Nanobody changes against a MoaF-like protein from Conidiobolus coronatus

The binder covers a patch of strands and adjoining loops on a MoaF-like domain-containing protein from Conidiobolus coronatus, where hydrophobic and charged side chains lie close together. All structures and effects on binding described here are computed, and none is measured in a laboratory.

Target: MKYFLTILFATIFGLSTTVSARLTTNPLIGKTLKFSYPKEGYEYISKYLNETHLEWKILKTPDNQPVRTGTEAYTFRKIAKNIYFISWSEANGTDVIHIIDMNESKIFAHITFKDEQNPDGRRKKLNREGFVIDQT

Starting nanobody: EVQLVESGGGLVQAGGSLRLSCVASGITIAGLALAWYRQPPGNERDWVATIFKRNIFYADSVKGRFTVSRDNAKNTLYLQMNSLEPEDTATYYCWDEINGIWGQGTLVTVSS

Computed backbone of the complex, before any changes:
């Protein structure tokens, strides 16, 4: 990994920042990715707004449930060339991990949530496989 | 105008094989997310298989018997259907997920 010079400086009566770009910190920022899970019949879009927040919107459910959207604080990690780990926790107690492989246009999702029938026990989990379309 | 035209349907005995084709015009199939659906007589349309780049997905009911593929040079999506069962009797449609376009369908009848 290469570091470019990060220059932070304040100008008169203002703060002006010149940021030395690291080679590929989070290349998903500014992208809109559509995720399709054909086996489960789900489609949704994620927009990676900045280093800290993404917005998601459900486009399709298997039984035409209402469209939902959310904004989440996410963690990003590049785990290999064009392969990214994204995770977040939702206010309703749902936790989400995405592995996005842009080389193969593939997504793996691991989702956990409270088991209402056994709230002190193991969490329920879902694993989904799908593909990703860059709609930017 | 983008069009999808299915062919290759027909009458086949149980245990037999058929190969369906879906020829696209007005668009290059490379880069599309393409799927097969089927509608059994008197029933709703069911998902069968999807292909996007090297990602391939099958409904559990057809996995191991059906194979989806594409030939970009012929601009054609295929469904190879082996070990056919009477329950596979349906009109088969191809679907372009990117543009939201259905083909007109091809009828497959599997006799006992």
């Amino acid at each position: 990994m290469k570091y470019f010079l990060t220059i932070l400086f304040a100008t008169i009566f203002g703060l002006s920042t010149t940021v030395s770009a690291r080679l590929t910190t989070n290349p998903l920022i500014g992208k809109t990715l559509k995720f399709s899970y054909p086996k489960e019949g789900y489609e949704y879009i994620s927009k990676y707004l900045n280093e800290t927040h993404l917005e998601w919107k459900i486009l399709k459910t298997p039984d035409n449930q209402p469209v939902r959207t959310g904004t989440e604080a996410y963690t990003f990690r590049k785990i290999a060339k064009n392969i990214y780990f994204i995770s977040w926790s939702e206010a309703n107690g749902t936790d989400v991990i995405h592995i996005i492989d842009m080389n193969e246009s593939k997504i793996f999702a691991h989702i956990t949530f409270k088991d209402e029938q056994n709230p002190d026990g193991r969490r329920k989990k879902l694993n989904r496989e799908g593909f990703v379309i860059d709609q930017t | 105008e983008v069009q999808l035209v299915e062919s290759g349907g027909g009458l086949v005995q149980a245990g037999g094989s058929l190969r369906l084709s879906c020829v696209a015009s007005g668009i290059t199939i490379a880069g599309l997310a393409l799927a097969w659906y089927r509608q059994p007589p008197g029933n709703e349309r069911d998902w069968v298989a999807t292909i996007f780049k090297r990602n391939i997905f099958y409904a559990d009911s057809v996995k191991g018997r059906f194979t989806v593929s594409r030939d970009n040079a012929k601009n054609t999506l295929y469904l190879q259907m082996n070990s056919l069962e009477p329950e596979d009797t349906a009109t088969y449609y191809c679907w372009d997920e990117i543009n939201g376009i259905w083909g007109q369908g091809t009828l497959v009848t599997v006799s006992s």

Numbering runs sequentially along each chain, without an antibody scheme. The patch includes target F131, I133 and P38, along with target K34, K39, E43, E104, K106 and E129. Every change is made in the binder, and each candidate is built from and compared with the running best, initially the starting nanobody.

1. A30E/A33P changes CDR1, where A30 has no steady contact and A33 rests on target F131. The candidate ranks higher and becomes the running best. E30 makes no steady contact either, while P33 reaches both target F131 and I133. Binder N55 loses target F131, and binder I98 loses target I133. Proline may fill the space better or stiffen the loop, but neither change is tested alone.

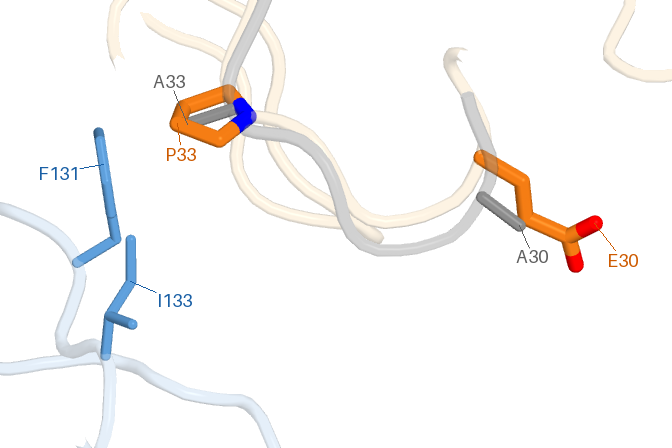
A30E/A33P near target F131 and I133, with old side chains gray, new ones orange and target residues blue. Throughout, dashed lines are the polar contacts of just the one model drawn; only those that persist from model to model count as bonds in the text.

2. F57I replaces a CDR2 ring that lies against target P38, E129, G130 and F131. The change is predicted to weaken binding and is dropped. I57 trades target P38 for K39, and binder T50 also loses target P38. Binder P33 leaves target F131, while binder N55 regains it and shifts a backbone hydrogen bond from target E104 to G130. Poorer coverage of the target proline may be the cost.

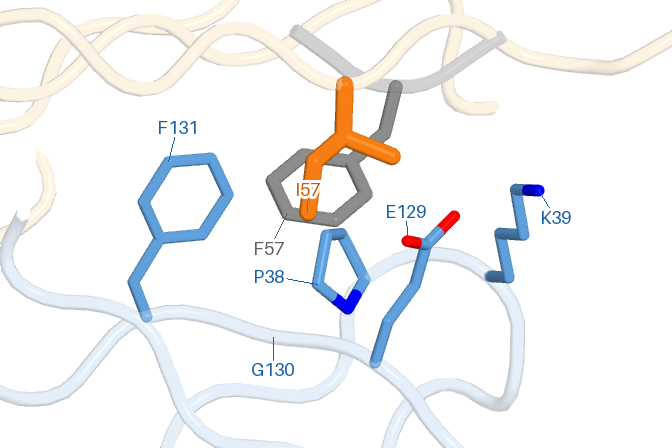
F57I with target P38, K39, E129, G130 and F131.

3. T50S/R54G shortens two CDR2 residues: T50, which touches target P38, and R54, which forms a salt bridge with target E104. The candidate is far less likely to bind, by the model, and is discarded. It has no reliable placement on the target. Losing a methyl group, losing the charge pair or loosening the loop with glycine could each contribute.

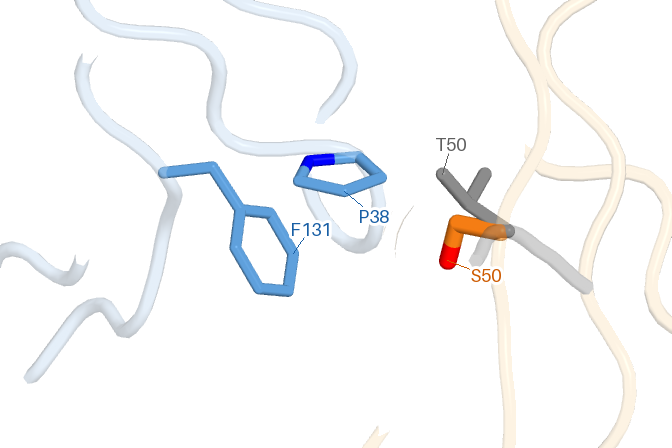
T50S with target P38 and F131.

4. P33A/F52L restores alanine in CDR1 and replaces a CDR2 phenylalanine. Both outgoing residues contact target F131 and I133. The pair is computed to be strongly unfavorable and is not kept. The model cannot dock it with confidence. Since the starting nanobody already docks with A33, suspicion falls more on the leucine.

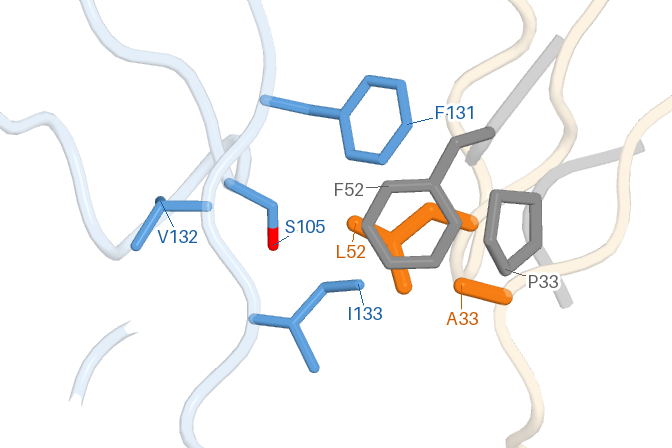
P33A/F52L with target S105, F131, V132 and I133.

5. T50S alone removes a methyl group from the residue touching target P38. It ranks far lower, so T50 stays. S50 still meets target P38 and also reaches F131, so the contacts do not explain the drop. Threonine's branched shape may support the strand or fit more snugly. This change could by itself account for candidate 3, leaving the effect of R54G unknown.

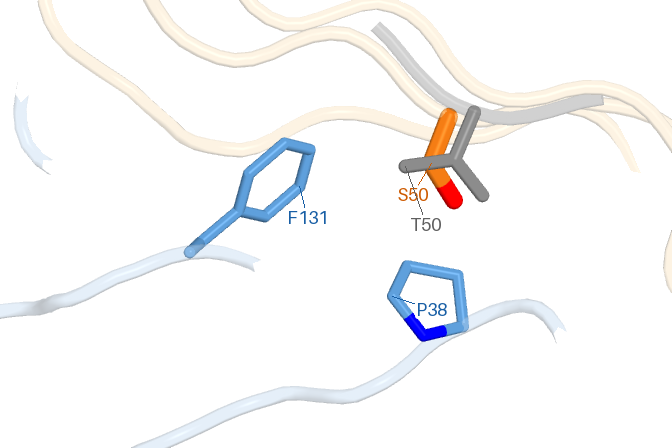
T50S with target P38 and F131.

6. F52L alone puts an aliphatic side chain in place of the ring lying on target F131 and I133. Predicted binding weakens sharply, and F52 is retained. No dependable pose emerges. Leucine is hydrophobic too, so the size and flat face of phenylalanine probably matter. This change is enough to account for candidate 4.

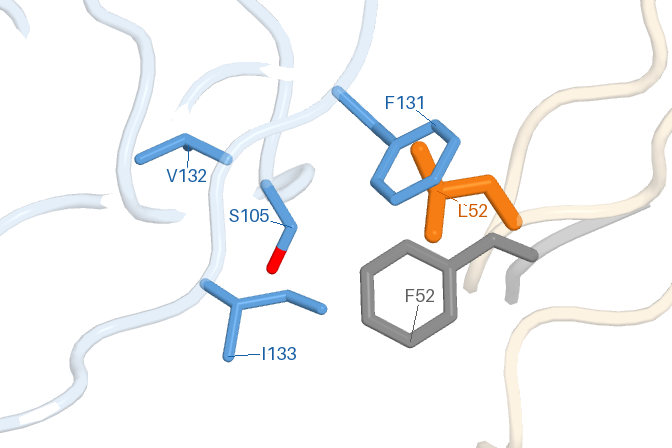
F52L laid onto the earlier design's pose, with target S105, F131, V132 and I133.

7. P33V/F57L alters P33, which touches target F131 and I133, and F57, which spans target P38 and E129 through F131. The candidate ranks about level, and the running best stands. V33 holds only target I133, while L57 keeps target P38, E129 and F131. Binder N55 loses its hydrogen bond to the target S105 backbone. Unlike isoleucine, leucine at 57 preserves the proline contact, which may explain the tolerance, although the two changes could offset each other.

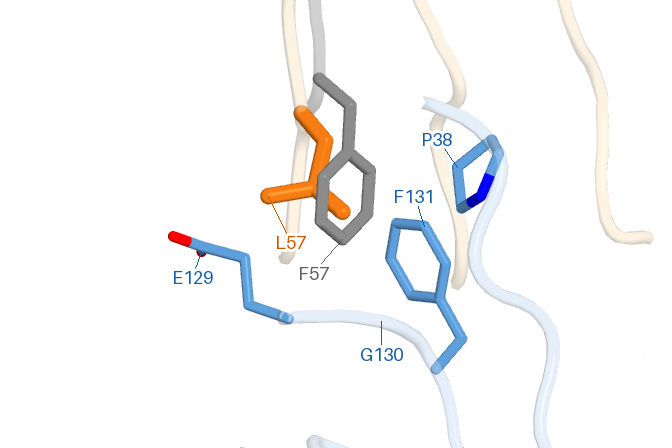
F57L with target P38, E129, G130 and F131.

8. F52L/E97Y replaces the ring on target F131 and I133 together with a CDR3 glutamate. Binder E97 forms a salt bridge with target K34 and a hydrogen bond with target S36, but sits near the like charge of target E43. The candidate is inferior by the score and is set aside. The binder shifts: L52 keeps only target I133, while Y97 lies on target F131 and I133 and hydrogen-bonds through backbone to target Q135. Binder P33 loses target F131 and binder T50 loses target P38, among other rearrangements. The drop is milder than with F52L alone, suggesting that tyrosine partly replaces the lost aromatic packing.

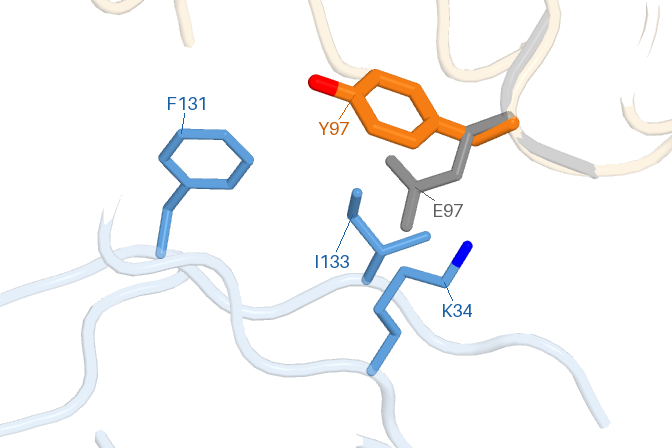
E97Y with target K34, F131 and I133, the old binder laid onto the new pose.

9. T50Y/E97N enlarges the residue on target P38 and neutralizes the one beside target K34, S36 and E43. By the model, binding becomes much less likely, and neither change is kept. The placement is too uncertain to yield contacts. Tyrosine may crowd the space that threonine fits, but its effect cannot be separated from asparagine's.

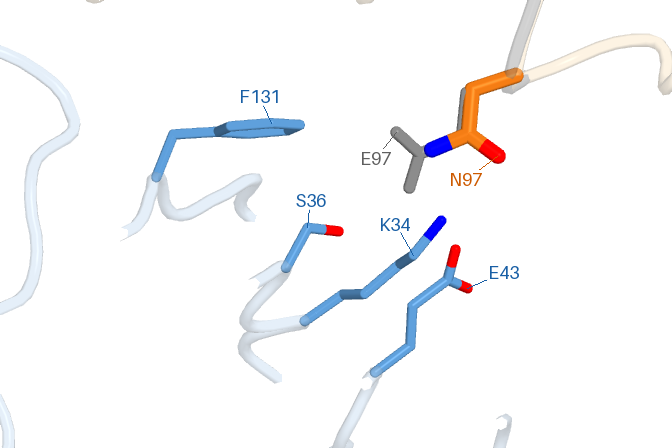
E97N laid onto the earlier design's pose, with target K34, S36, E43 and F131.

10. F57H puts a smaller, more polar ring where phenylalanine covers target P38 and E129 through F131. The change is computed to be highly unfavorable, so F57 remains. The model settles on no convincing complex. Given the tolerance for leucine in candidate 7, this site seems to need hydrophobicity more than a ring.

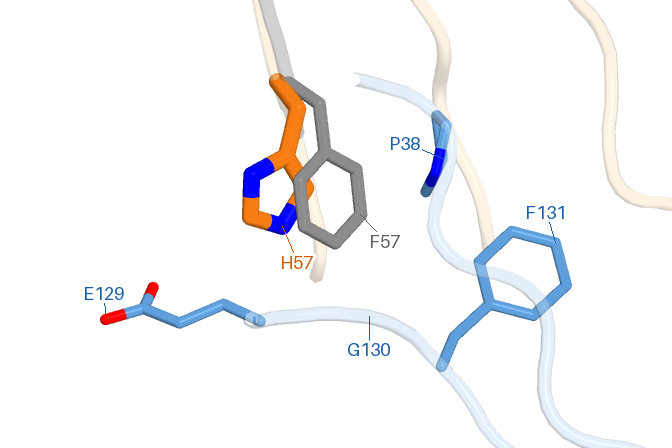
F57H laid onto the earlier design's pose, with target P38, E129, G130 and F131.

11. E97S shortens the glutamate that bonds to target K34 and S36 and approaches target E43. It is predicted to strengthen binding and becomes the running best. S97 has no steady target contact, while binder N55 returns to target F131. The glutamate's bonds apparently do not repay its costs, which may include repulsion from target E43 and partial burial of a charge.

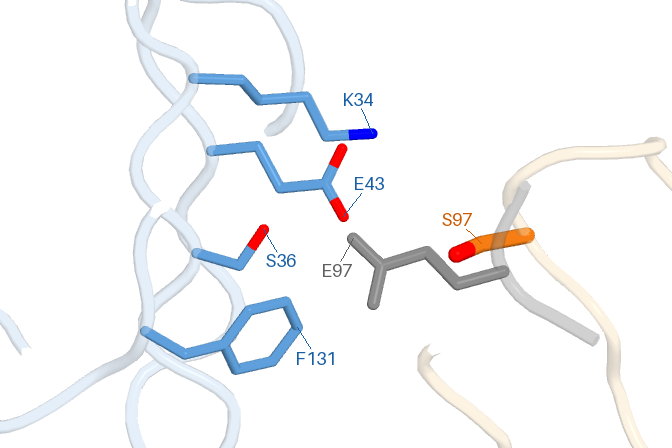
E97S with target K34, S36, E43 and F131.

12. N55L/S97Y changes CDR2 and CDR3. N55 hydrogen-bonds to the backbone of target E104 and S105 and touches target K106 and F131, whereas S97 has no steady partner. The candidate is superior by the score, and both changes carry forward. L55 gives up the hydrogen bonds but stays against target K106 and F131. Y97 also meets target F131, while binder F57 loses it. More nonpolar packing around that ring plausibly helps, though neither change can take the credit alone.

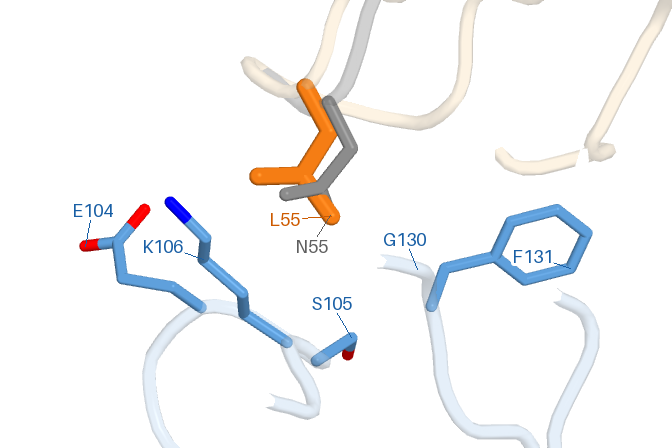
N55L with target E104, S105, K106, G130 and F131.

13. K53N/L55Q places two amides in CDR2. K53 rests on and hydrogen-bonds to target S105, and L55 contacts target K106 and F131. The pair ranks much lower and is dropped. No trustworthy pose results. Asparagine may be too short to replace lysine, or glutamine too polar to replace leucine, although the binder docks earlier with polar N55.

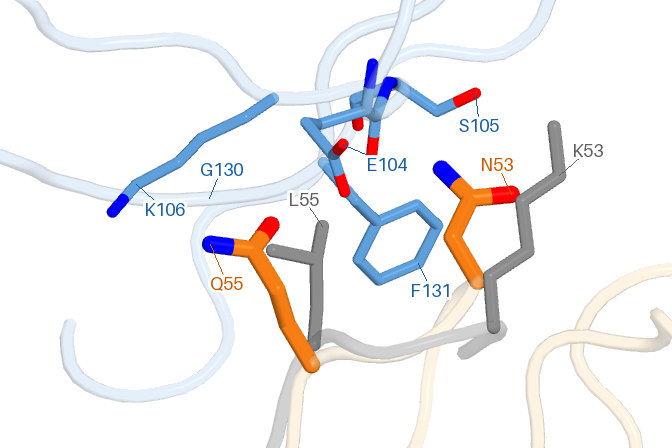
K53N/L55Q laid onto the earlier design's pose, with target E104, S105, K106, G130 and F131.

14. Y97I exchanges the ring on target F131 for a branched aliphatic side chain. The model makes it far less likely to bind, so Y97 stays. I97 only grazes target E43 and F131, and binder T50 loses the contact it has by now with target F131. Since small serine is acceptable here, awkward branching may matter as well as the missing ring.

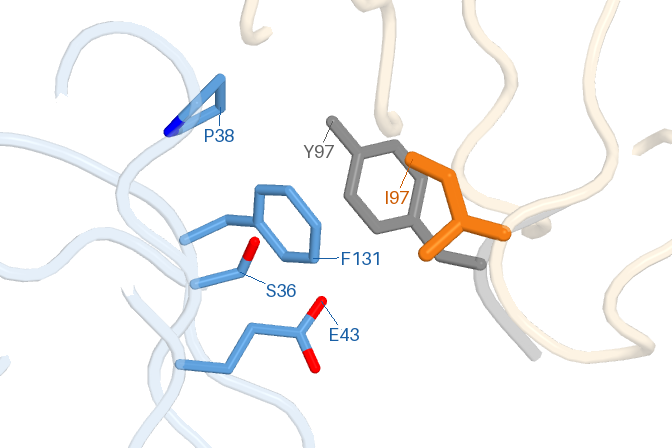
Y97I with target S36, P38, E43 and F131.

15. L55E/F57S makes two hydrophobic CDR2 residues polar. L55 lies on target K106 and F131, and F57 on target P38, E129 and G130. A large loss of binding is predicted, and the candidate is discarded. Its position on the target is unresolved. Stripping away nonpolar surface probably outweighs any attraction between the new glutamate and target K106, though the separate effects are unknown.

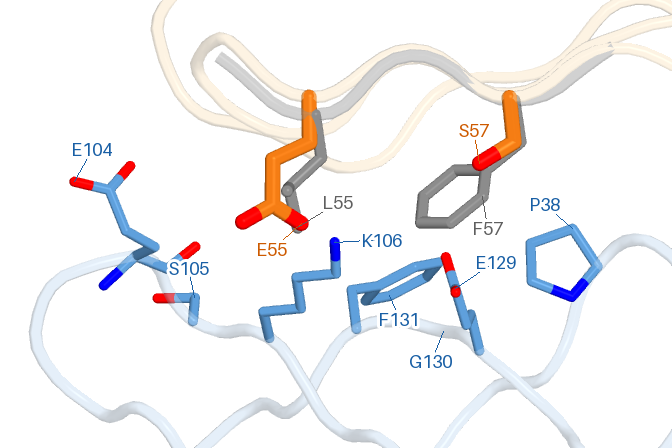
L55E/F57S laid onto the earlier design's pose, with target P38, E104, S105, K106, E129, G130 and F131.

16. T50Y/Y97N changes T50, which touches target P38 and F131, and Y97, which touches target F131. The result is far inferior by the score and is not adopted. Y50 keeps both of threonine's partners, while N97 leaves the ring and hydrogen-bonds to target K34 and E43. Those bonds may be a poor exchange for aromatic packing, or Y50 may fit badly. As in candidate 9, the two effects remain entangled.

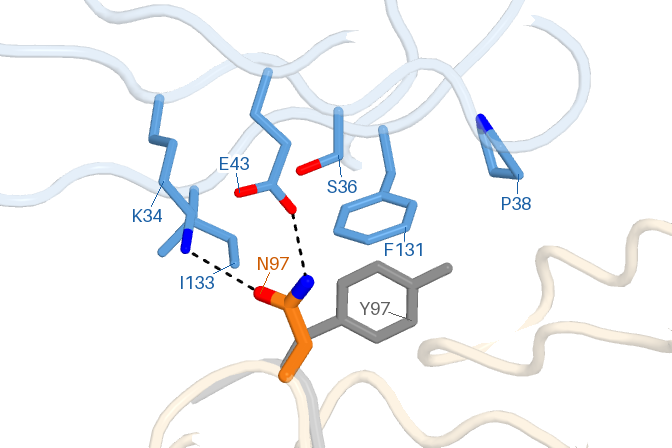
Y97N with target K34, S36, P38, E43, F131 and I133.

17. I98V trims a CDR3 residue that is again in contact with target I133. Predicted binding is essentially unchanged, and the running best keeps I98. V98 only brushes target I133. Binder Y37 gains a hydrogen bond to target K60, binder Y97 gains a backbone hydrogen bond to target K34, and binder K63 approaches the like charge of target K39. These shifts may cancel, or the lost packing may matter little.

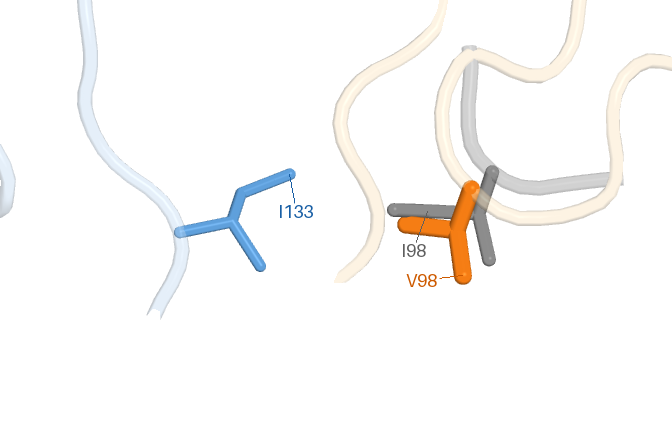
I98V with target I133.

The overall best is candidate 12, which differs from the start by A30E/A33P/N55L/E97Y. It ranks far higher than the starting nanobody, and its interface is predicted with confidence.

Final nanobody: EVQLVESGGGLVQAGGSLRLSCVASGITIEGLPLAWYRQPPGNERDWVATIFKRLIFYADSVKGRFTVSRDNAKNTLYLQMNSLEPEDTATYYCWDYINGIWGQGTLVTVSS

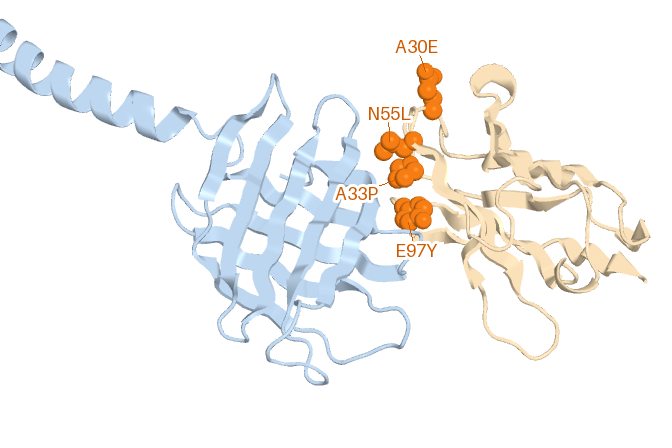
The whole final complex, with the target pale blue, the binder pale orange and side chains that differ from the start as orange spheres.

The predictions favor a binder that surrounds target F131 with well-fitting, largely nonpolar side chains, here P33, T50, F52, L55 and Y97. Binder F52 and I98 extend this cover to target I133, while binder W47, T50 and F57 cover target P38. The clearest preferences are phenylalanine over leucine at 52, threonine over serine at 50 and tyrosine over isoleucine at 97. Position 57 favors a hydrophobe that reaches the target proline, and 98 tolerates valine. Support for P33 and L55 comes only from paired changes.

Around this core, binder K53 hydrogen-bonds to target S105, binder R54 pairs with target E104, and framework D60 pairs with target K39, though none of these is tested alone. The predictions argue against shrinking binder positions 50 or 52, making 57 polar, or placing glutamate at 97 near target E43, even when it offers a salt bridge.